Side-chain substitutions in a nanobody against ferrous iron transport protein A

The starting design was a 122-residue nanobody that sat across several strands and neighboring loops of ferrous iron transport protein A, from the Terrabacteria group.

Target sequence: MNPKEVSVTSMRSGQSGVVTGIAGGHEVSRRLQAMGVKTGKPITKVSGMFFWGPVTVRVGHTQLSIGHGMASKIMVEVAE

Starting nanobody: QVQLQESGGGLVQPGGSLRLSCAASGFTLSKYFMYWVRQAPEKGLEWVSTILVSGGRTYYKDSVKGRFTVSRDNAKNTLYLQMNSLKPEDAAQYYCARLGYDKEDGTVHEYRGQGTQVTVSS

Residues are numbered sequentially along each chain, without an antibody numbering scheme. All structures and binding effects here were computed, not measured, so read them as predictions.

The nanobody's first binding loop, CDR1, lay over target residues Ser16 to Val18 and Pro42. CDR2 also met target Val18, along with Thr39, Gly40 and Glu77, while CDR3 reached target Gly14, Thr44 and His61. Each mutant was compared with the template, meaning the best design up to that point. Residues belong to the nanobody unless marked as the target's.

The first mutant was Tyr35Arg/Leu52Lys. Tyr35 in CDR1 had rested on target Pro42, and Leu52 in CDR2 on target Val18 and Glu77. Computationally, this mutant bound far less favorably than the template. It could not be placed reliably on the target. Two charged side chains may have been costly to bury against largely nonpolar partners, though their effects could not be separated.

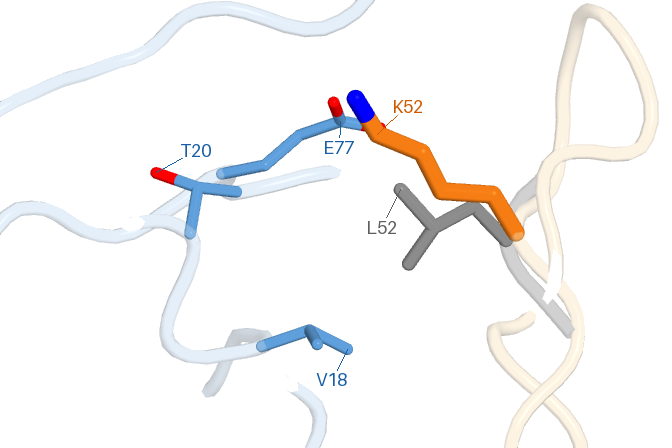
Leu52Lys laid onto the template's pose, with the old side chain in gray, the new one in orange, and target Val18, Thr20 and Glu77 in blue. Here and below, any dashes link polar atoms that lie close in one sampled model; the discussion ignores those that don't recur across predictions.

Phe33Val replaced a CDR1 ring that spanned target Ser16, Gly17, Val18 and Pro42. Set against the template, its predicted binding was far inferior. No dependable binding position emerged. Glycine leaves a strand's backbone open to a flat ring, and valine was probably too short to cover that surface.

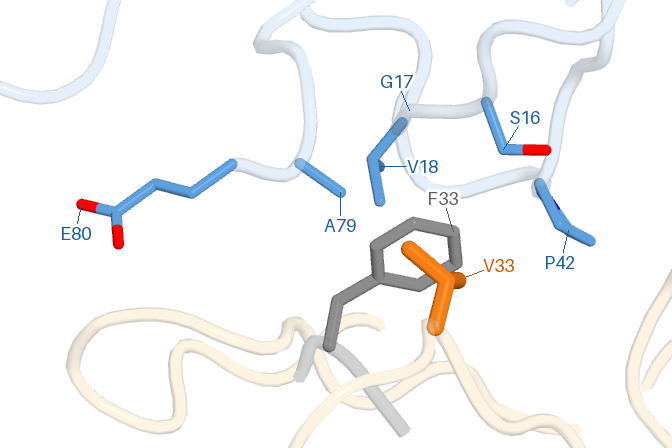
Phe33Val beside target Ser16, Gly17, Val18 and Pro42.

Phe33Asn put a small amide in place of the same ring, over target Ser16 to Val18 and Pro42. The modeled interface was much worse than the template's. The pose was again uncertain. Asparagine likely gave up nonpolar coverage while bringing polar atoms that needed hydrogen-bond partners.

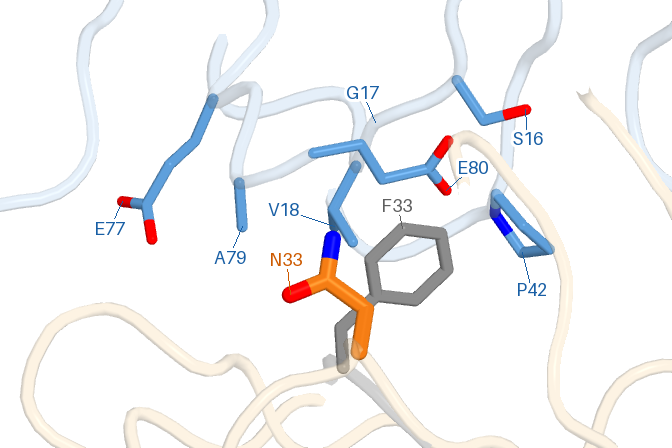
Phe33Asn laid onto the template's pose, near target Ser16, Gly17, Val18 and Pro42.

Tyr59Leu changed a CDR2 residue that lay against target Val18, Thr39 and Gly40. Swapped into the template, it severely impaired predicted binding. The new contacts could not be assigned with confidence. Leucine is hydrophobic too, so the loss suggested a need for tyrosine's reach or flat face.

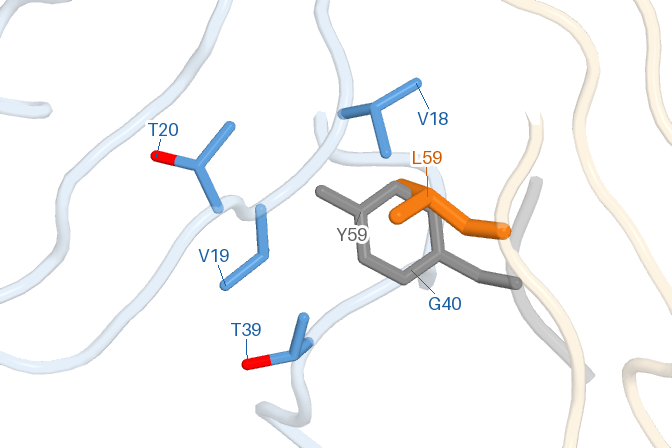
Tyr59Leu with target Val18, Thr39 and Gly40.

Tyr101His altered the CDR3 ring that rested on target Gly14. With this substitution, affinity was expected to decrease. Histidine only grazed that glycine, and its smaller, more polar ring probably covered the backbone less well.

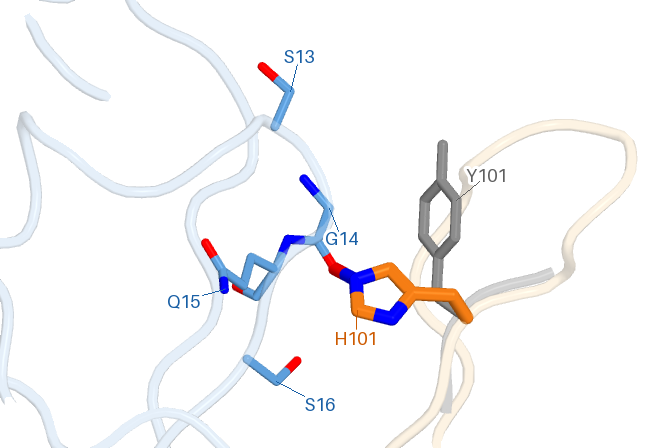
Tyr101His beside target Ser13, Gly14, Gln15 and Ser16.

Gly56Asn/Lys103Tyr changed one residue in CDR2 and one in CDR3, neither in lasting contact with the target. The prediction was an improvement, and this mutant became the template. Asn56 still had no steady partner, while Tyr103 brushed target Ser13 and Gly14. The ring may have added a little coverage at the rim, but neither substitution could be credited alone.

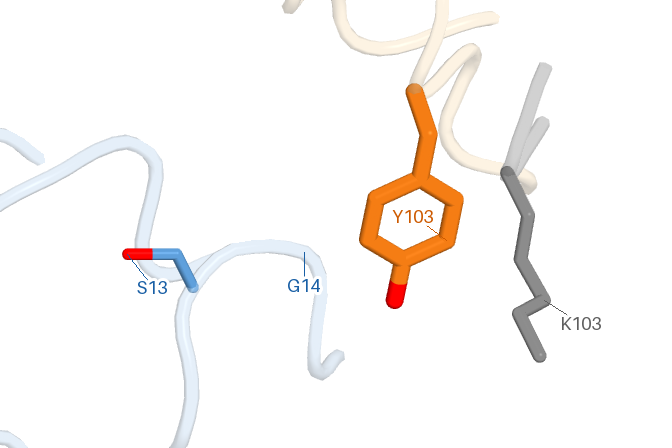
Lys103Tyr near target Ser13 and Gly14, with the earlier binder laid onto the new pose.

Val53Ala trimmed a CDR2 side chain that only skimmed target Ala79. Computationally, the mutant bound comparably to the template and was not kept. Alanine made no steady contact, suggesting that the glancing touch had been worth little.

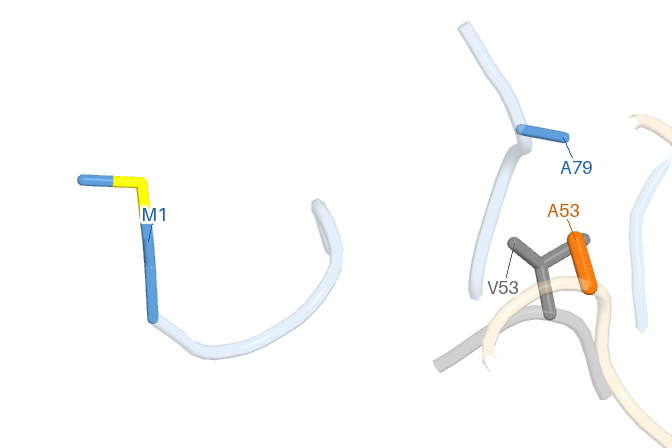
Val53Ala with target Met1 and Ala79.

Asp105Lys reversed the charge of a CDR3 residue that had no stable target contact. Its predicted binding was superior to the template's, and it was carried forward. Lys105 had no regular partner either, but Val37 now packed against target His61, Tyr101 against target Thr44, and Tyr103 against target Gly14. The benefit was probably indirect, perhaps through loop shape or longer-range electrostatics.

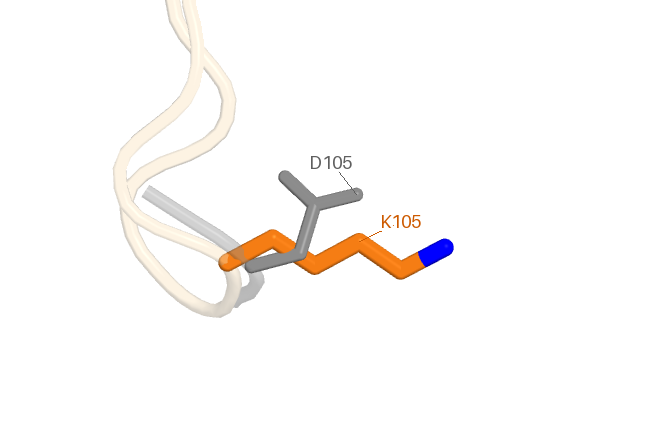
Asp105Lys, with no target residue close enough to be drawn.

Val53Ala/Glu104Tyr changed two residues that made no consistent contact in the new template. The computed interface was worse than the template's. Neither replacement engaged the target, so the contacts did not explain the result. The earlier neutrality of Val53Ala cast suspicion on Glu104Tyr.

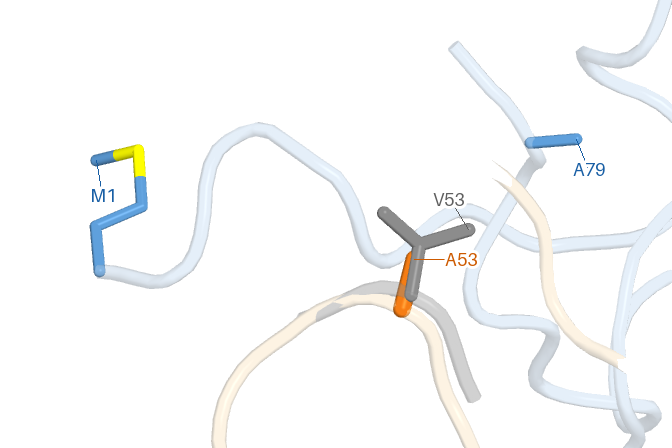
Val53Ala from the double mutant, near target Met1 and Ala79.

Tyr103Pro/Lys105Thr replaced the ring lying on target Gly14 and the lysine that had no steady partner. Introduced into the template, the pair greatly weakened modeled binding. Neither new residue held a target contact, and Tyr101 lost its packing against target Thr44. Proline restricts the backbone and may have reshaped CDR3, although losing the lysine could also have mattered.

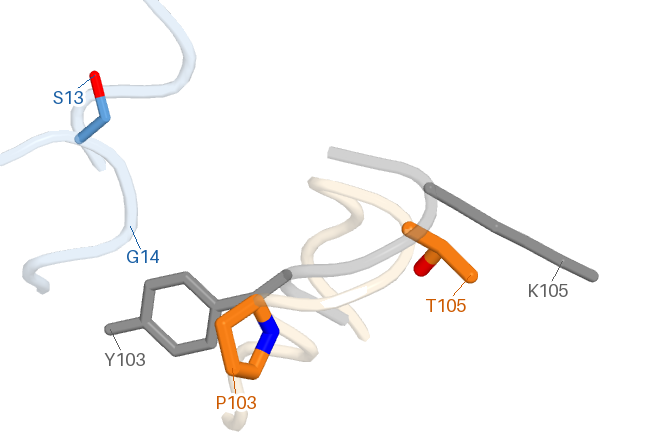
Tyr103Pro/Lys105Thr with target Ser13 and Gly14.

Phe33Tyr added a hydroxyl to the ring covering target Ser16, Gly17, Val18 and Pro42. Affinity was predicted to fall sharply. The model gave no trustworthy pose. Taken with valine and asparagine, this suggested a closely fitted site that needed a large nonpolar ring and lacked room or a partner for a hydroxyl.

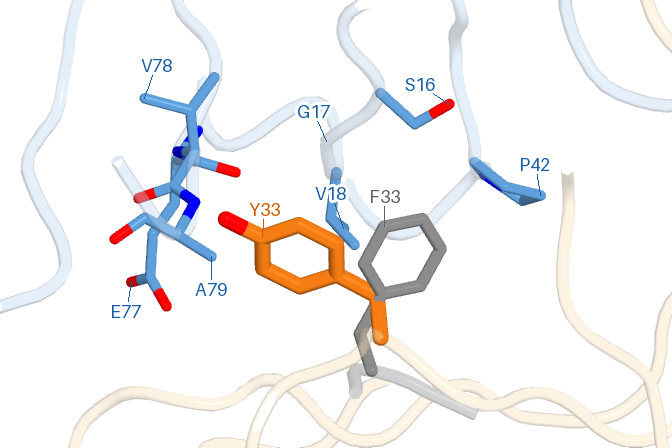
Phe33Tyr among target Ser16, Gly17, Val18, Pro42 and Glu77.

Glu104Tyr/Thr107Val made two CDR3 positions more hydrophobic, neither of which had been in steady contact. The computed result was an impairment. The new side chains found no partners, and the packing gained with Asp105Lys at target His61, Thr44 and Gly14 disappeared. Both mutants containing Glu104Tyr had now fared worse, possibly through a shift in the loop, though it was never tested alone.

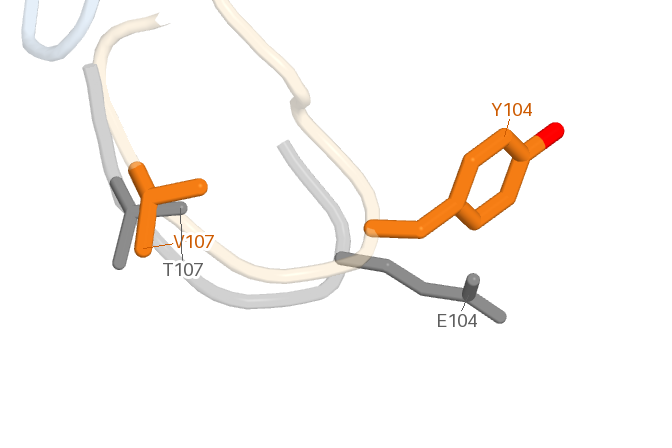
Glu104Tyr/Thr107Val, with no target residue near enough to show.

Val53Ala was then tried alone in the template carrying Lys105, where the valine had no persistent contact. In the model, it bound about as well as the template, which stayed unchanged. Alanine likewise made no contact of note, supporting the inference that Glu104Tyr had been the liability when the two were paired.

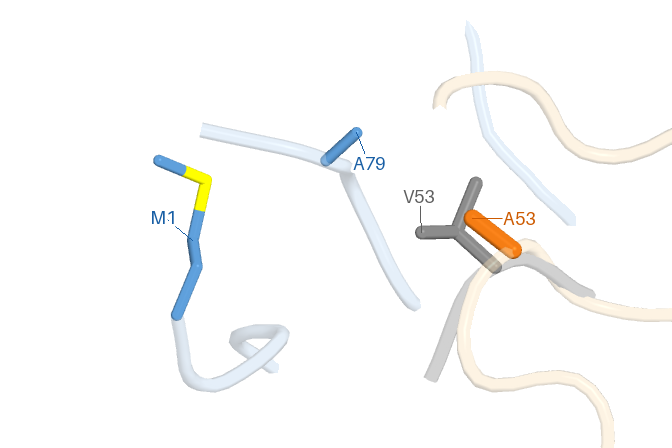
The single substitution Val53Ala beside target Met1 and Ala79.

Asn56Gly/Tyr103Pro restored glycine at a position without a steady partner and replaced the ring on target Gly14. Against the template, its computed binding was far inferior. Neither new residue engaged the target, and Tyr101 again parted from target Thr44. That loss in both proline mutants pointed to a distorted CDR3, although each carried a second substitution.

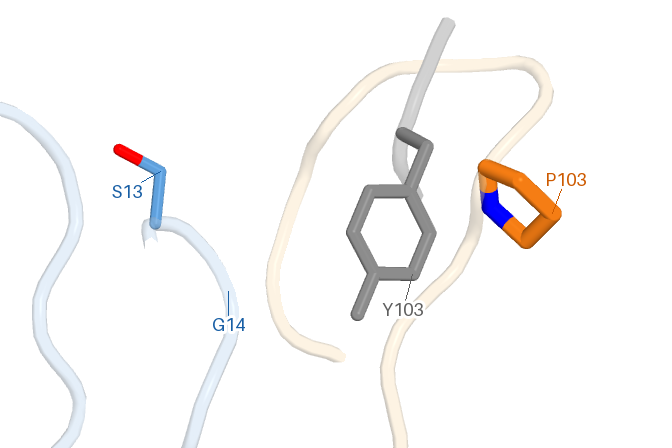
Tyr103Pro near target Ser13 and Gly14.

Tyr35Trp/Leu52Ala enlarged the ring on target Pro42 and shortened the leucine, which in this template packed only against target Val18. The predicted interface was poorer than the template's. Trp35 kept target Pro42 and reached target Gly60 and His61, whereas Ala52 left target Val18 and merely grazed target Glu77. Elsewhere, Val53 met target Ala79 and Glu110 formed a salt bridge with target Arg58, but Ser54 lost a hydrogen bond to target Glu77, and Tyr101 and Tyr103 came off target Thr44 and Gly14, respectively. The losses apparently outweighed the gains, and either substitution could have been responsible.

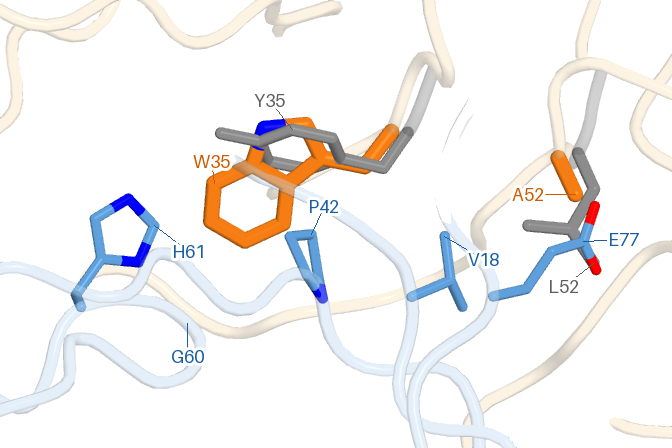
Tyr35Trp/Leu52Ala with target Val18, Pro42, Gly60, His61 and Glu77.

Leu52Val shortened that same leucine on target Val18 by one carbon. Placed in the template, it boosted predicted binding and was carried forward. Valine packed against both target Val18 and Glu77, and its compact, branched shape probably fitted the adjoining strands better. Tyr103 no longer lay against target Gly14, so that contact seemed dispensable.

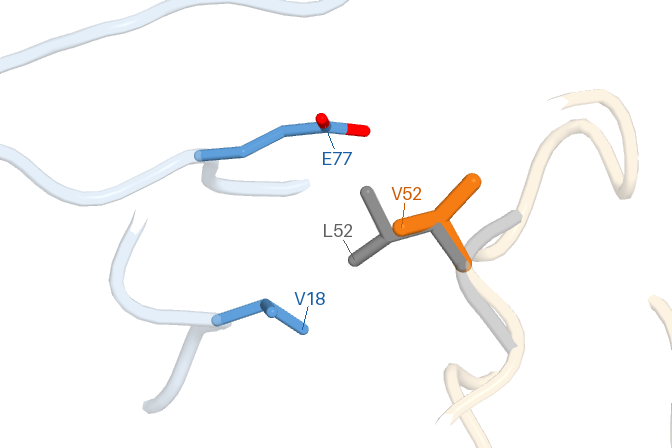
Leu52Val beside target Val18 and Glu77.

Phe33Leu/Tyr59Pro removed two rings flanking target Val18, the first also covering target Ser16, Gly17 and Pro42, and the second target Thr39 and Gly40. Affinity was expected to drop steeply. Leu33 retained only target Gly17 and Val18, and Pro59 only target Gly40. Thr50 lost its packing against target Val18, Val52 lost target Glu77, and Tyr101 traded target Thr44 for target Ser13. The smaller side chains likely left the central patch poorly covered, and proline may also have strained the backbone.

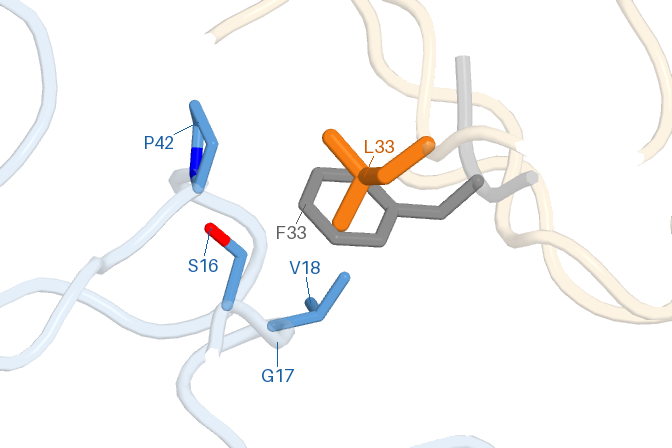
Phe33Leu with target Ser16, Gly17, Val18 and Pro42.

Tyr59Val/Tyr101Asn replaced the ring on target Val18, Thr39 and Gly40, along with the ring that packed against target Gly14 and Thr44 and hydrogen-bonded to the backbone of target Val46. The prediction was a large impairment. No reliable arrangement of the complex emerged. As the earlier substitutions at both positions suggested, shorter side chains probably could not replace tyrosine's reach and broad face.

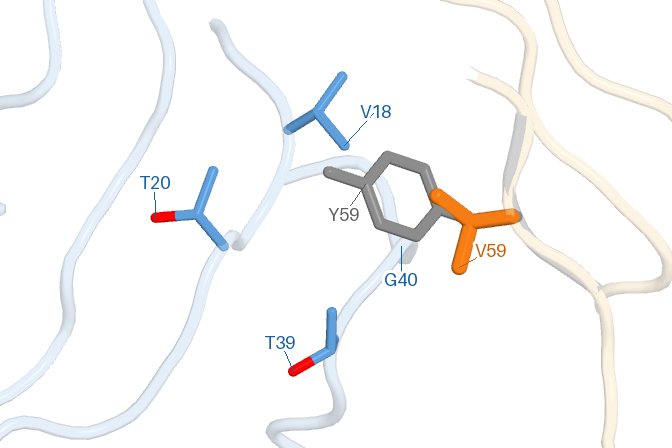
Tyr59Val laid onto the template's pose, near target Val18, Thr20, Thr39 and Gly40.

The best design of the series carried Leu52Val/Gly56Asn/Lys103Tyr/Asp105Lys. Its predicted binding was far better than the starting design's, and its interface was modeled with confidence.

Final nanobody: QVQLQESGGGLVQPGGSLRLSCAASGFTLSKYFMYWVRQAPEKGLEWVSTIVVSGNRTYYKDSVKGRFTVSRDNAKNTLYLQMNSLKPEDAAQYYCARLGYDYEKGTVHEYRGQGTQVTVSS

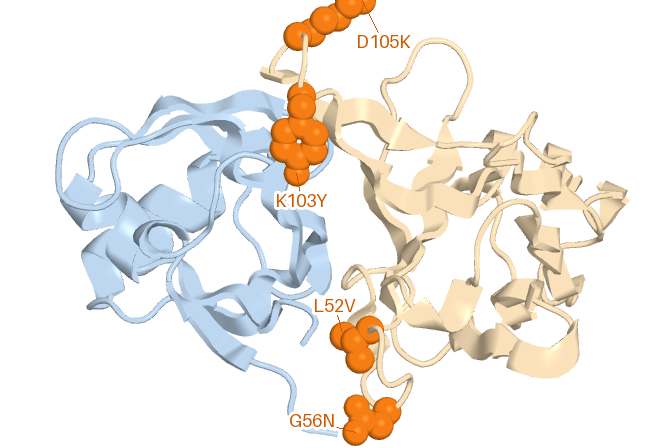
The whole final complex, with the target in pale blue, the nanobody in pale orange, and side chains that differ from the start as orange spheres.

The predictions favored a binder that covered target Gly17, Val18, Gly40 and Pro42 with flat rings: phenylalanine at position 33, where even tyrosine fared poorly, and tyrosine at 59. Beside them, position 52 did best with a compact hydrophobic valine against target Val18 and Glu77. Position 101 favored tyrosine, which could lie against target Gly14 and Thr44 while hydrogen-bonding to the backbone of target Val46.

Supporting contacts, whose individual worth was not tested, came from Tyr35 on target Pro42, Trp47 on target Gly40 and Lys41, Val37 and Leu45 on target His61, and Val108 on target Thr44 and Arg58. Thr50 hydrogen-bonded to the backbone of target Gly40 and Glu110 to target His61, while Arg57 formed a salt bridge with target Glu77.

At the periphery, the predictions favored Lys105 and the pairing of Asn56 with Tyr103, and accepted valine or alanine at 53. They argued against shrinking the rings at 33, 59 and 101 and, on the evidence of paired substitutions, against positive charges at 35 and 52, tryptophan at 35 with alanine at 52, proline at 103 and tyrosine at 104.